The target is a single-stranded DNA-binding protein from Acidimicrobiaceae, possibly just one domain of it.

Target sequence: MRSNTTTTMTAAMAASRQSRGESVNQVTLIGRLISSPDLRETPSGKHVTTVRIAVQAGYHSGFFDVVLWGQAAEFATRYLTKGRLVYVAGRLNSRQWHATDASTRRTVEIVANRLQALSRKSAPAAPAA

The site spans helical residues Q71, A72, F75, R78 and Y79, strand residues R84 and A112 to A117, and loop residues L118 to R120. The binder is a 122-residue nanobody, numbered sequentially along its chain rather than by an antibody scheme.

Starting binder: QVQLQESGGGSVQAGGSLKLSCAASGRFEGAYLMGWFRQAPGQDREFVATILDSGFTEYADSVKGRFTISRDNAKNTGYLQMNSLKPEDTAVYYCAAVPLTYDADGTILEYWGQGTQVTVSS

Structure prediction before any mutation:
Amino acid sequence: MRSNTTTTMTAAMAASRQSRGESVNQVTLIGRLISSPDLRETPSGKHVTTVRIAVQAGYHSGFFDVVLWGQAAEFATRYLTKGRLVYVAGRLNSRQWHATDASTRRTVEIVANRLQALSRKSAPAAPAA
Amino acid sequence: QVQLQESGGGSVQAGGSLKLSCAASGRFEGAYLMGWFRQAPGQDREFVATILDSGFTEYADSVKGRFTISRDNAKNTGYLQMNSLKPEDTAVYYCAAVPLTYDADGTILEYWGQGTQVTVSS
Repeated sequence: MRSNTTTTMTAAMAASRQSRGESVNQVTLIGRLISSPDLRETPSGKHVTTVRIAVQAGYHSGFFDVVLWGQAAEFATRYLTKGRLVYVAGRLNSRQWHATDASTRRTVEIVANRLQALSRKSAPAAPAA
Repeated sequence: QVQLQESGGGSVQAGGSLKLSCAASGRFEGAYLMGWFRQAPGQDREFVATILDSGFTEYADSVKGRFTISRDNAKNTGYLQMNSLKPEDTAVYYCAAVPLTYDADGTILEYWGQGTQVTVSS
């Protein structure tokens, strides 16, 4: 009977959790979806979608990719569409990858842990005076 | 704080119609869905209908074709038109409002009205 595998996995998981507890990595944005979410499934069966949001900063407008996993992906696909104003909270995720010319490339994305569909702006009634 | 108040309940004979209203007061800080649920004596509360601020609707199978949910976003008021009422529709009807929010820790904020009685006699 081989029971050491469970203990080893538990130790590895504890070490991983320890390394994540030392930093602050938080981002919040309000912006509009530039496209409707498209739900995808990874080979392991996890749901994912990536949405791009347009954010008007007072200095420049920017576009940010927001990655949504699992229930967040399902929520976004069900309730959010192109043009919807949303509040997004999450963390930055920096990924490295190697291009075909062997150079190292870096991509930054937001992994969301909170989404809120915001009210659509109503046209205000014209003031009487 | 958000408060919901239902109105329009009452007694009606089978085949009749009623229109329920749900007025929301207070301030919502985003988009929300409105919905109707009902509870008959000795039963669990069951889903009836929901409507998004966009106008998209969903209905329980038992009421499709007979009930119509609508809302007036300017008045913060939802409505449930109930036609072809049956004795099995007898229940307390509750209005609900649920902000359209995903949170990874599973927190869900729901607002409920006090309920209005609908009685359908044969």

Every structure and effect described here is computed, not measured. Each variant is compared with the baseline, the best design so far.

## Variant 1

Problem: Binder T57 in CDR2 has no steady target contact. Y102 in CDR3 packs against target Q71, A72, F75 and N113, with a backbone hydrogen bond to L115. Does T57A+Y102W raise, lower or preserve predicted binding?

Solution: It raises it, and both swaps enter the baseline. W102 keeps those contacts and adds packing against target A112, R114 and L115, while A57 makes no steady contact. The larger ring plausibly fills the space between helix and strand better, though neither swap is tested alone.

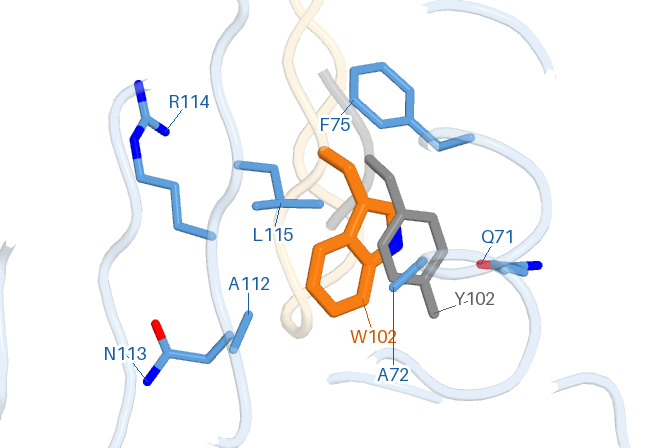
Y102W near target Q71, A72, F75 and A112 to L115, with the old side chain gray, the new one orange and target residues blue. Dashes in these pictures mark polar contacts in a single prediction; the text goes by what most predictions agree on, which may be fewer bonds.

## Variant 2

Problem: In CDR3, L100 packs against target Y79 and A117, T101 against Q116, and A104 against N113. L100 and A104 also form backbone hydrogen bonds with A117 and N113, respectively, while G106 has no steady contact. Should L100F+T101I+A104M+G106M bind worse than the baseline?

Solution: Yes, it is predicted to bind far worse, with no reliable pose. Added bulk may crowd the loop, but no single swap can be blamed.

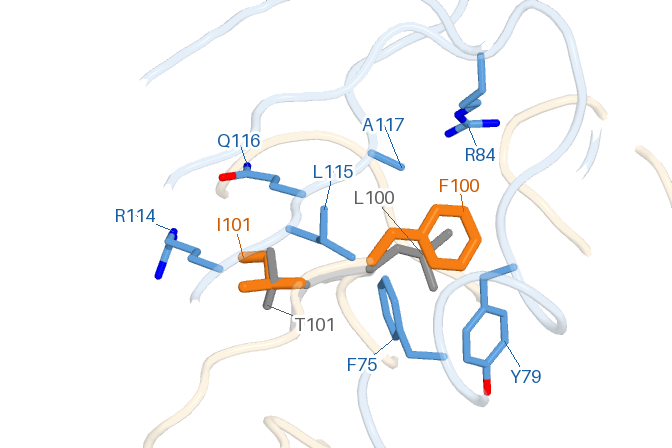
L100F and T101I near target F75, Y79, R84 and R114 to A117.

## Variant 3

Problem: Binder L100 lies against target Y79 and A117, pairing its backbone with the latter. Which way, if any, does L100I move predicted binding?

Solution: Sharply downward, and the binder has no dependable placement. Isoleucine matches leucine in size but branches closer to the backbone, so shape probably matters here beyond hydrophobicity.

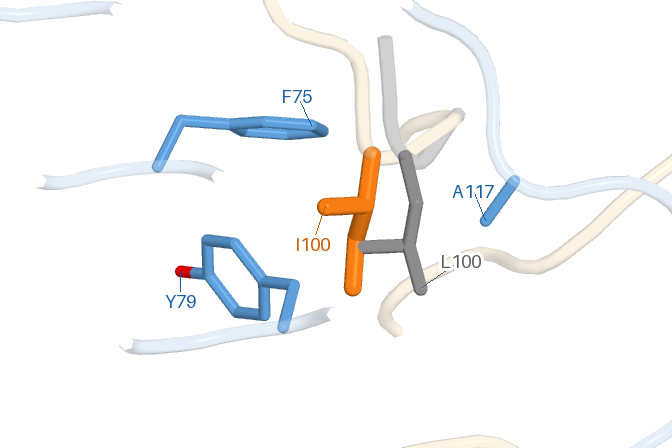
L100I near target F75, Y79 and A117.

## Variant 4

Problem: Binder A104 touches target N113 and shares a backbone hydrogen bond with it. Is A104Y harmful or helpful to predicted binding?

Solution: Neither, apparently, so the baseline stays. Y104 makes the same contacts. The backbone likely does the work, leaving room for a ring that adds little.

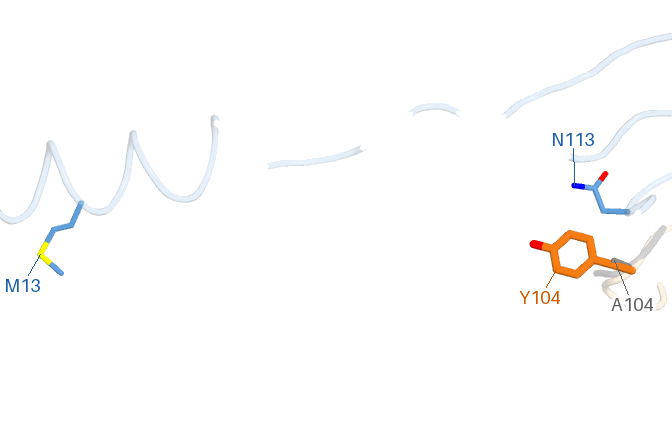
A104Y with target M13 and N113.

## Variant 5

Problem: L100V shortens the CDR3 side chain that meets target Y79 and A117. Does this variant retain less predicted affinity than the baseline?

Solution: Yes, far less, and its pose is uncertain. Valine shares isoleucine's early branch and lacks leucine's reach, which again suggests a closely fitted spot.

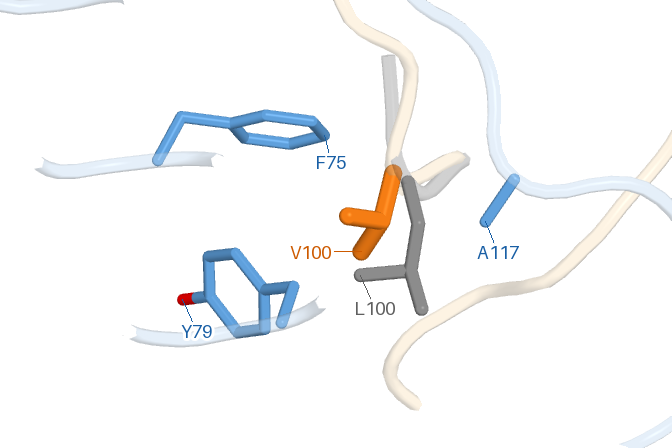
L100V near target F75, Y79 and A117.

## Variant 6

Problem: Binder T101 rests against target Q116. Does T101I raise, lower or preserve predicted binding?

Solution: It raises it, and the swap is carried forward. I101 still rests against Q116, although binder D103 loses its packing against target R114. Isoleucine keeps threonine's strand-friendly branching and may cover the glutamine's carbon chain better. This swap is therefore unlikely to explain variant 2 by itself.

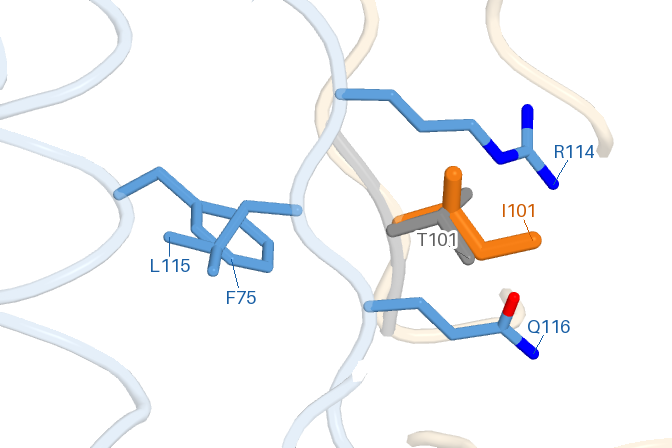
T101I near target F75, R114, L115 and Q116.

## Variant 7

Problem: With I101 beside it, binder L100 now touches target F75 as well as Y79 and A117. Should L100V bind worse than this baseline?

Solution: Yes, the prediction is far worse, again without a trustworthy pose. The neighboring isoleucine does not compensate, probably because valine still cannot fill leucine's place against the helix.

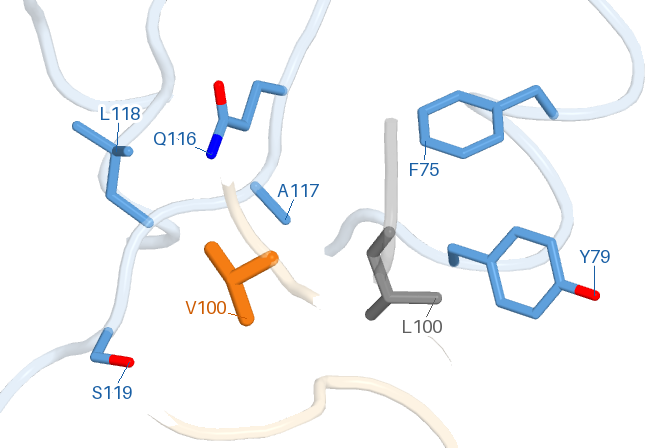
L100V near target F75, Y79 and Q116 to S119.

## Variant 8

Problem: The backbone of G30 in CDR1 hydrogen-bonds to target S119. For G30L, what is the direction of any change in predicted binding?

Solution: Steeply downward, with no settled pose. Glycine permits close approaches and backbone angles that leucine does not, and the contact with S119 may need either.

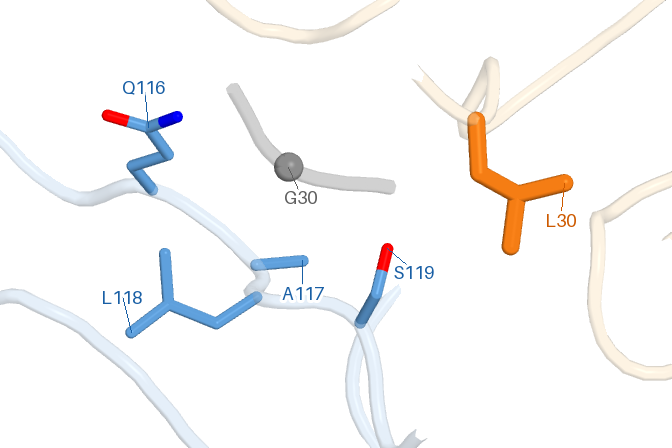
G30L near target Q116, A117, L118 and S119.

## Variant 9

Problem: L52 in CDR2 leans on target Y79. Is L52V harmful or helpful to predicted binding?

Solution: Harmful, apparently, and it is dropped. V52 still reaches Y79, but the shorter side chain probably covers less of the aromatic ring.

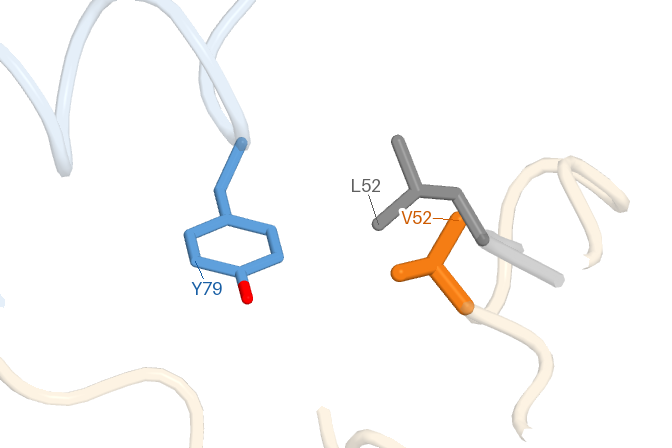
L52V with target Y79.

## Variant 10

Problem: Binder L100 contacts target F75, Y79 and A117, I101 contacts Q116, D103 forms a salt bridge with R114, and A104 pairs with N113. Does L100I+I101L+D103I+A104N retain less predicted affinity than the baseline?

Solution: Yes, much less, and no convincing pose emerges. L100I was damaging alone and may suffice to explain this. Removing the charge at 103 could add to the cost, but that effect is not isolated.

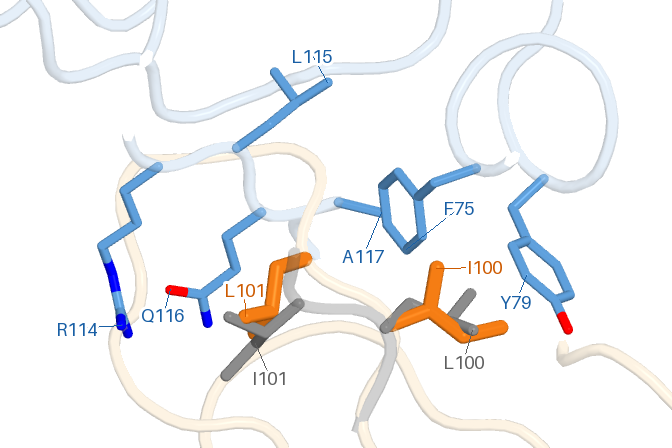
L100I and I101L near target F75, Y79 and R114 to A117.

## Variant 11

Problem: CDR3 residues V98, G106, T107 and L109 have no steady contact with the target. Does V98K+G106R+T107P+L109I raise, lower or preserve predicted binding?

Solution: It raises it, and all four swaps join the baseline. Binder D103 regains its packing against target R114. R106 also lies near R114, a normally unfavorable meeting of positive charges, while the other three still make no steady contact. A better-organized loop is one possible reason, but no individual swap can take the credit.

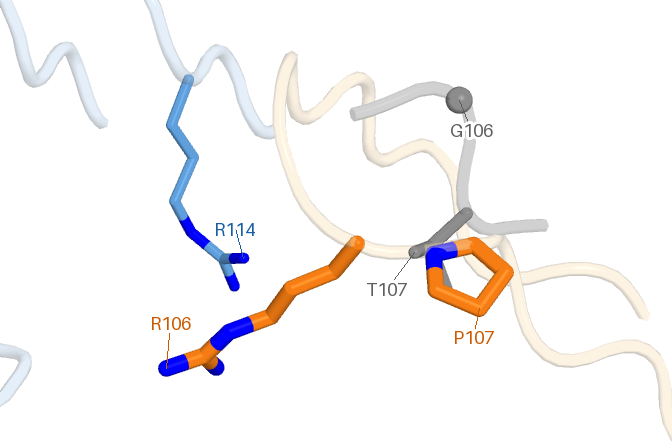
G106R and T107P with target R114.

## Variant 12

Problem: L33 in CDR1 only grazes target Y79. Should L33P bind worse than the baseline?

Solution: Yes, far worse in the prediction. P33 has no steady contact, binder L52 loses target Y79, and binder W102 loses target Q71. Proline restricts the backbone and removes its hydrogen-bond donor, so it may disturb the support for the neighboring loops.

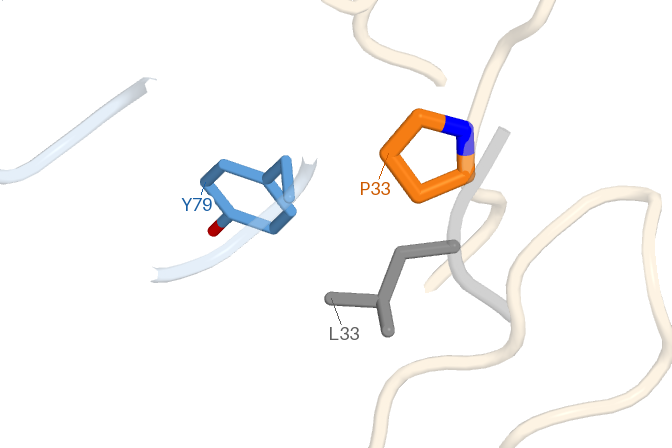
L33P with target Y79.

## Variant 13

Problem: Binder A31 and L100 both pack against and pair backbones with target A117. L100 also meets F75 and Y79, L52 meets Y79, and D53 forms a salt bridge with R84. Which way, if any, does A31L+L52I+D53Q+L100D move predicted binding?

Solution: Far downward, leaving no credible pose. A charged aspartate in leucine's hydrophobic spot is a likely cause. Crowding at 31 or losing the charge at 53 could also contribute.

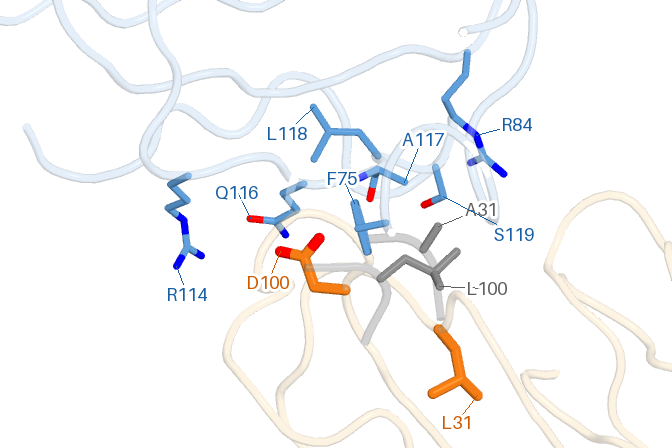
A31L and L100D near target F75, R84, R114 and Q116 to S119.

## Variant 14

Problem: E29 in CDR1 hydrogen-bonds through its backbone to target Q116. Is E29K harmful or helpful to predicted binding?

Solution: Neither, apparently, and E29 stays. K29 makes the same backbone bond, which likely explains why reversing the charge matters so little.

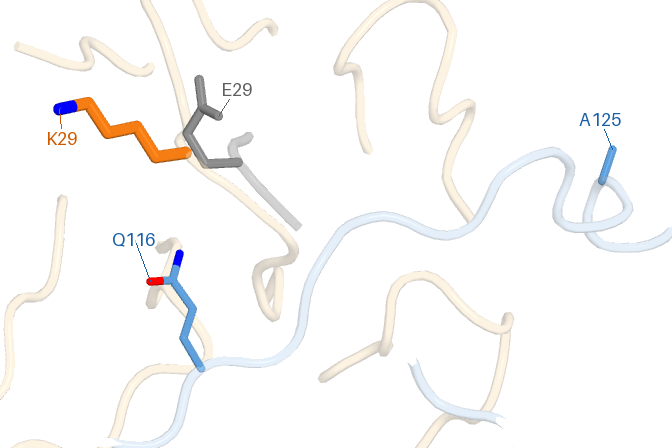
E29K with target Q116 and A125.

## Variant 15

Problem: I108 in CDR3 makes no steady target contact. Does the I108P variant retain less predicted affinity than the baseline?

Solution: No, it is predicted to hold more, and it becomes the baseline. P108 makes no steady contact either, so contacts do not explain the gain. A second proline next to P107 may stiffen the loop in a useful shape.

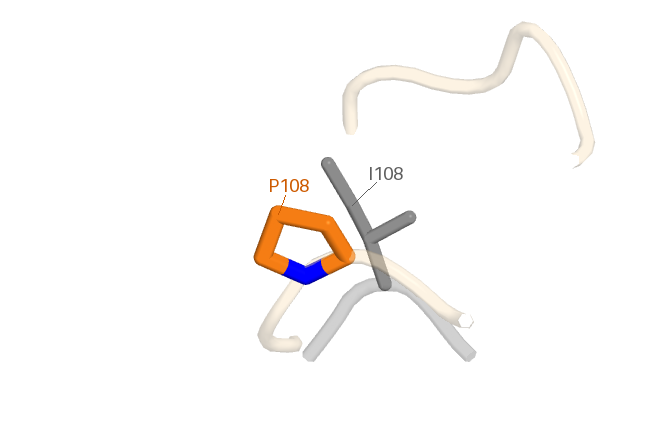
I108P, with no target residue close enough to be drawn.

## Variant 16

Problem: Binder A31 contacts target A117, L52 contacts Y79, L100 contacts F75, Y79 and A117, and I101 contacts Q116. Does A31M+L52F+L100G+I101M raise, lower or preserve predicted binding?

Solution: It lowers it greatly, and the binder cannot be placed reliably. Glycine removes the side chain at 100 altogether, a likely cause given the earlier swaps there, though the other three may share the blame.

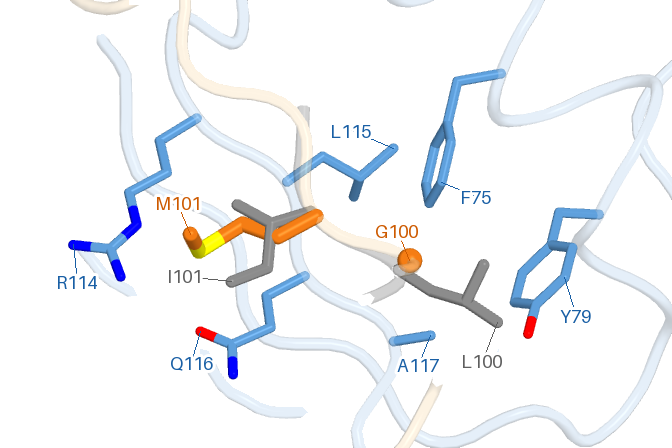
L100G and I101M near target F75, Y79 and R114 to A117.

## What the target wants

The best design is variant 15, which carries T57A+V98K+T101I+Y102W+G106R+T107P+I108P+L109I. It is predicted to bind far better than the starting nanobody, with a confidently modelled interface.

Final binder: QVQLQESGGGSVQAGGSLKLSCAASGRFEGAYLMGWFRQAPGQDREFVATILDSGFAEYADSVKGRFTISRDNAKNTGYLQMNSLKPEDTAVYYCAAKPLIWDADRPPIEYWGQGTQVTVSS

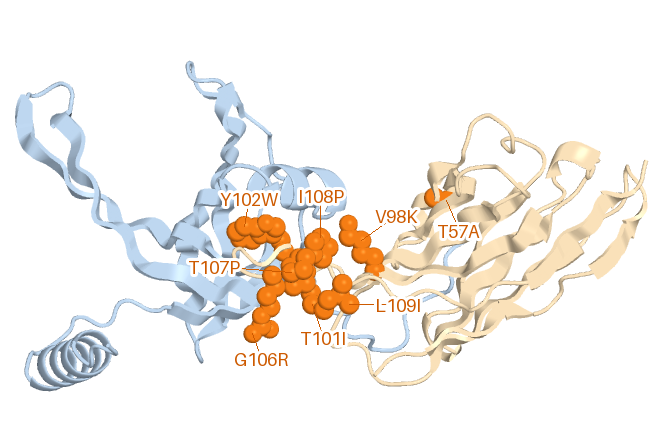
The final complex, with the target pale blue, the binder pale orange and side chains that differ from the start as orange spheres.

The predictions favor a CDR3 that runs along the target's strand, with binder positions 100, 102 and 104 hydrogen-bonded to the backbones of A117, L115 and N113. Position 100 favors leucine against target F75, Y79 and A117: even isoleucine or valine is very costly, and every variant that replaces it fares far worse. Isoleucine beats threonine at 101, against Q116. A large aromatic suits 102, between helix and strand, where tryptophan arrives in an improved pair of swaps.

Around this core, the predictions favor glycine at 30 beside target S119 and leucine over valine at 52 against Y79. The best design also keeps the small A31 against A117, and acidic D53, E58 and D103 opposite target R84, R78 and R114, although none of these is tested alone.

Positions 29 and 104, which bond through their backbones, tolerate lysine and tyrosine, respectively, without gain. Away from the contacts, proline is favored at 108, perhaps for shaping CDR3. The predictions argue against proline at 33, bulk at 30, shortening at 52 and, most consistently, replacing L100.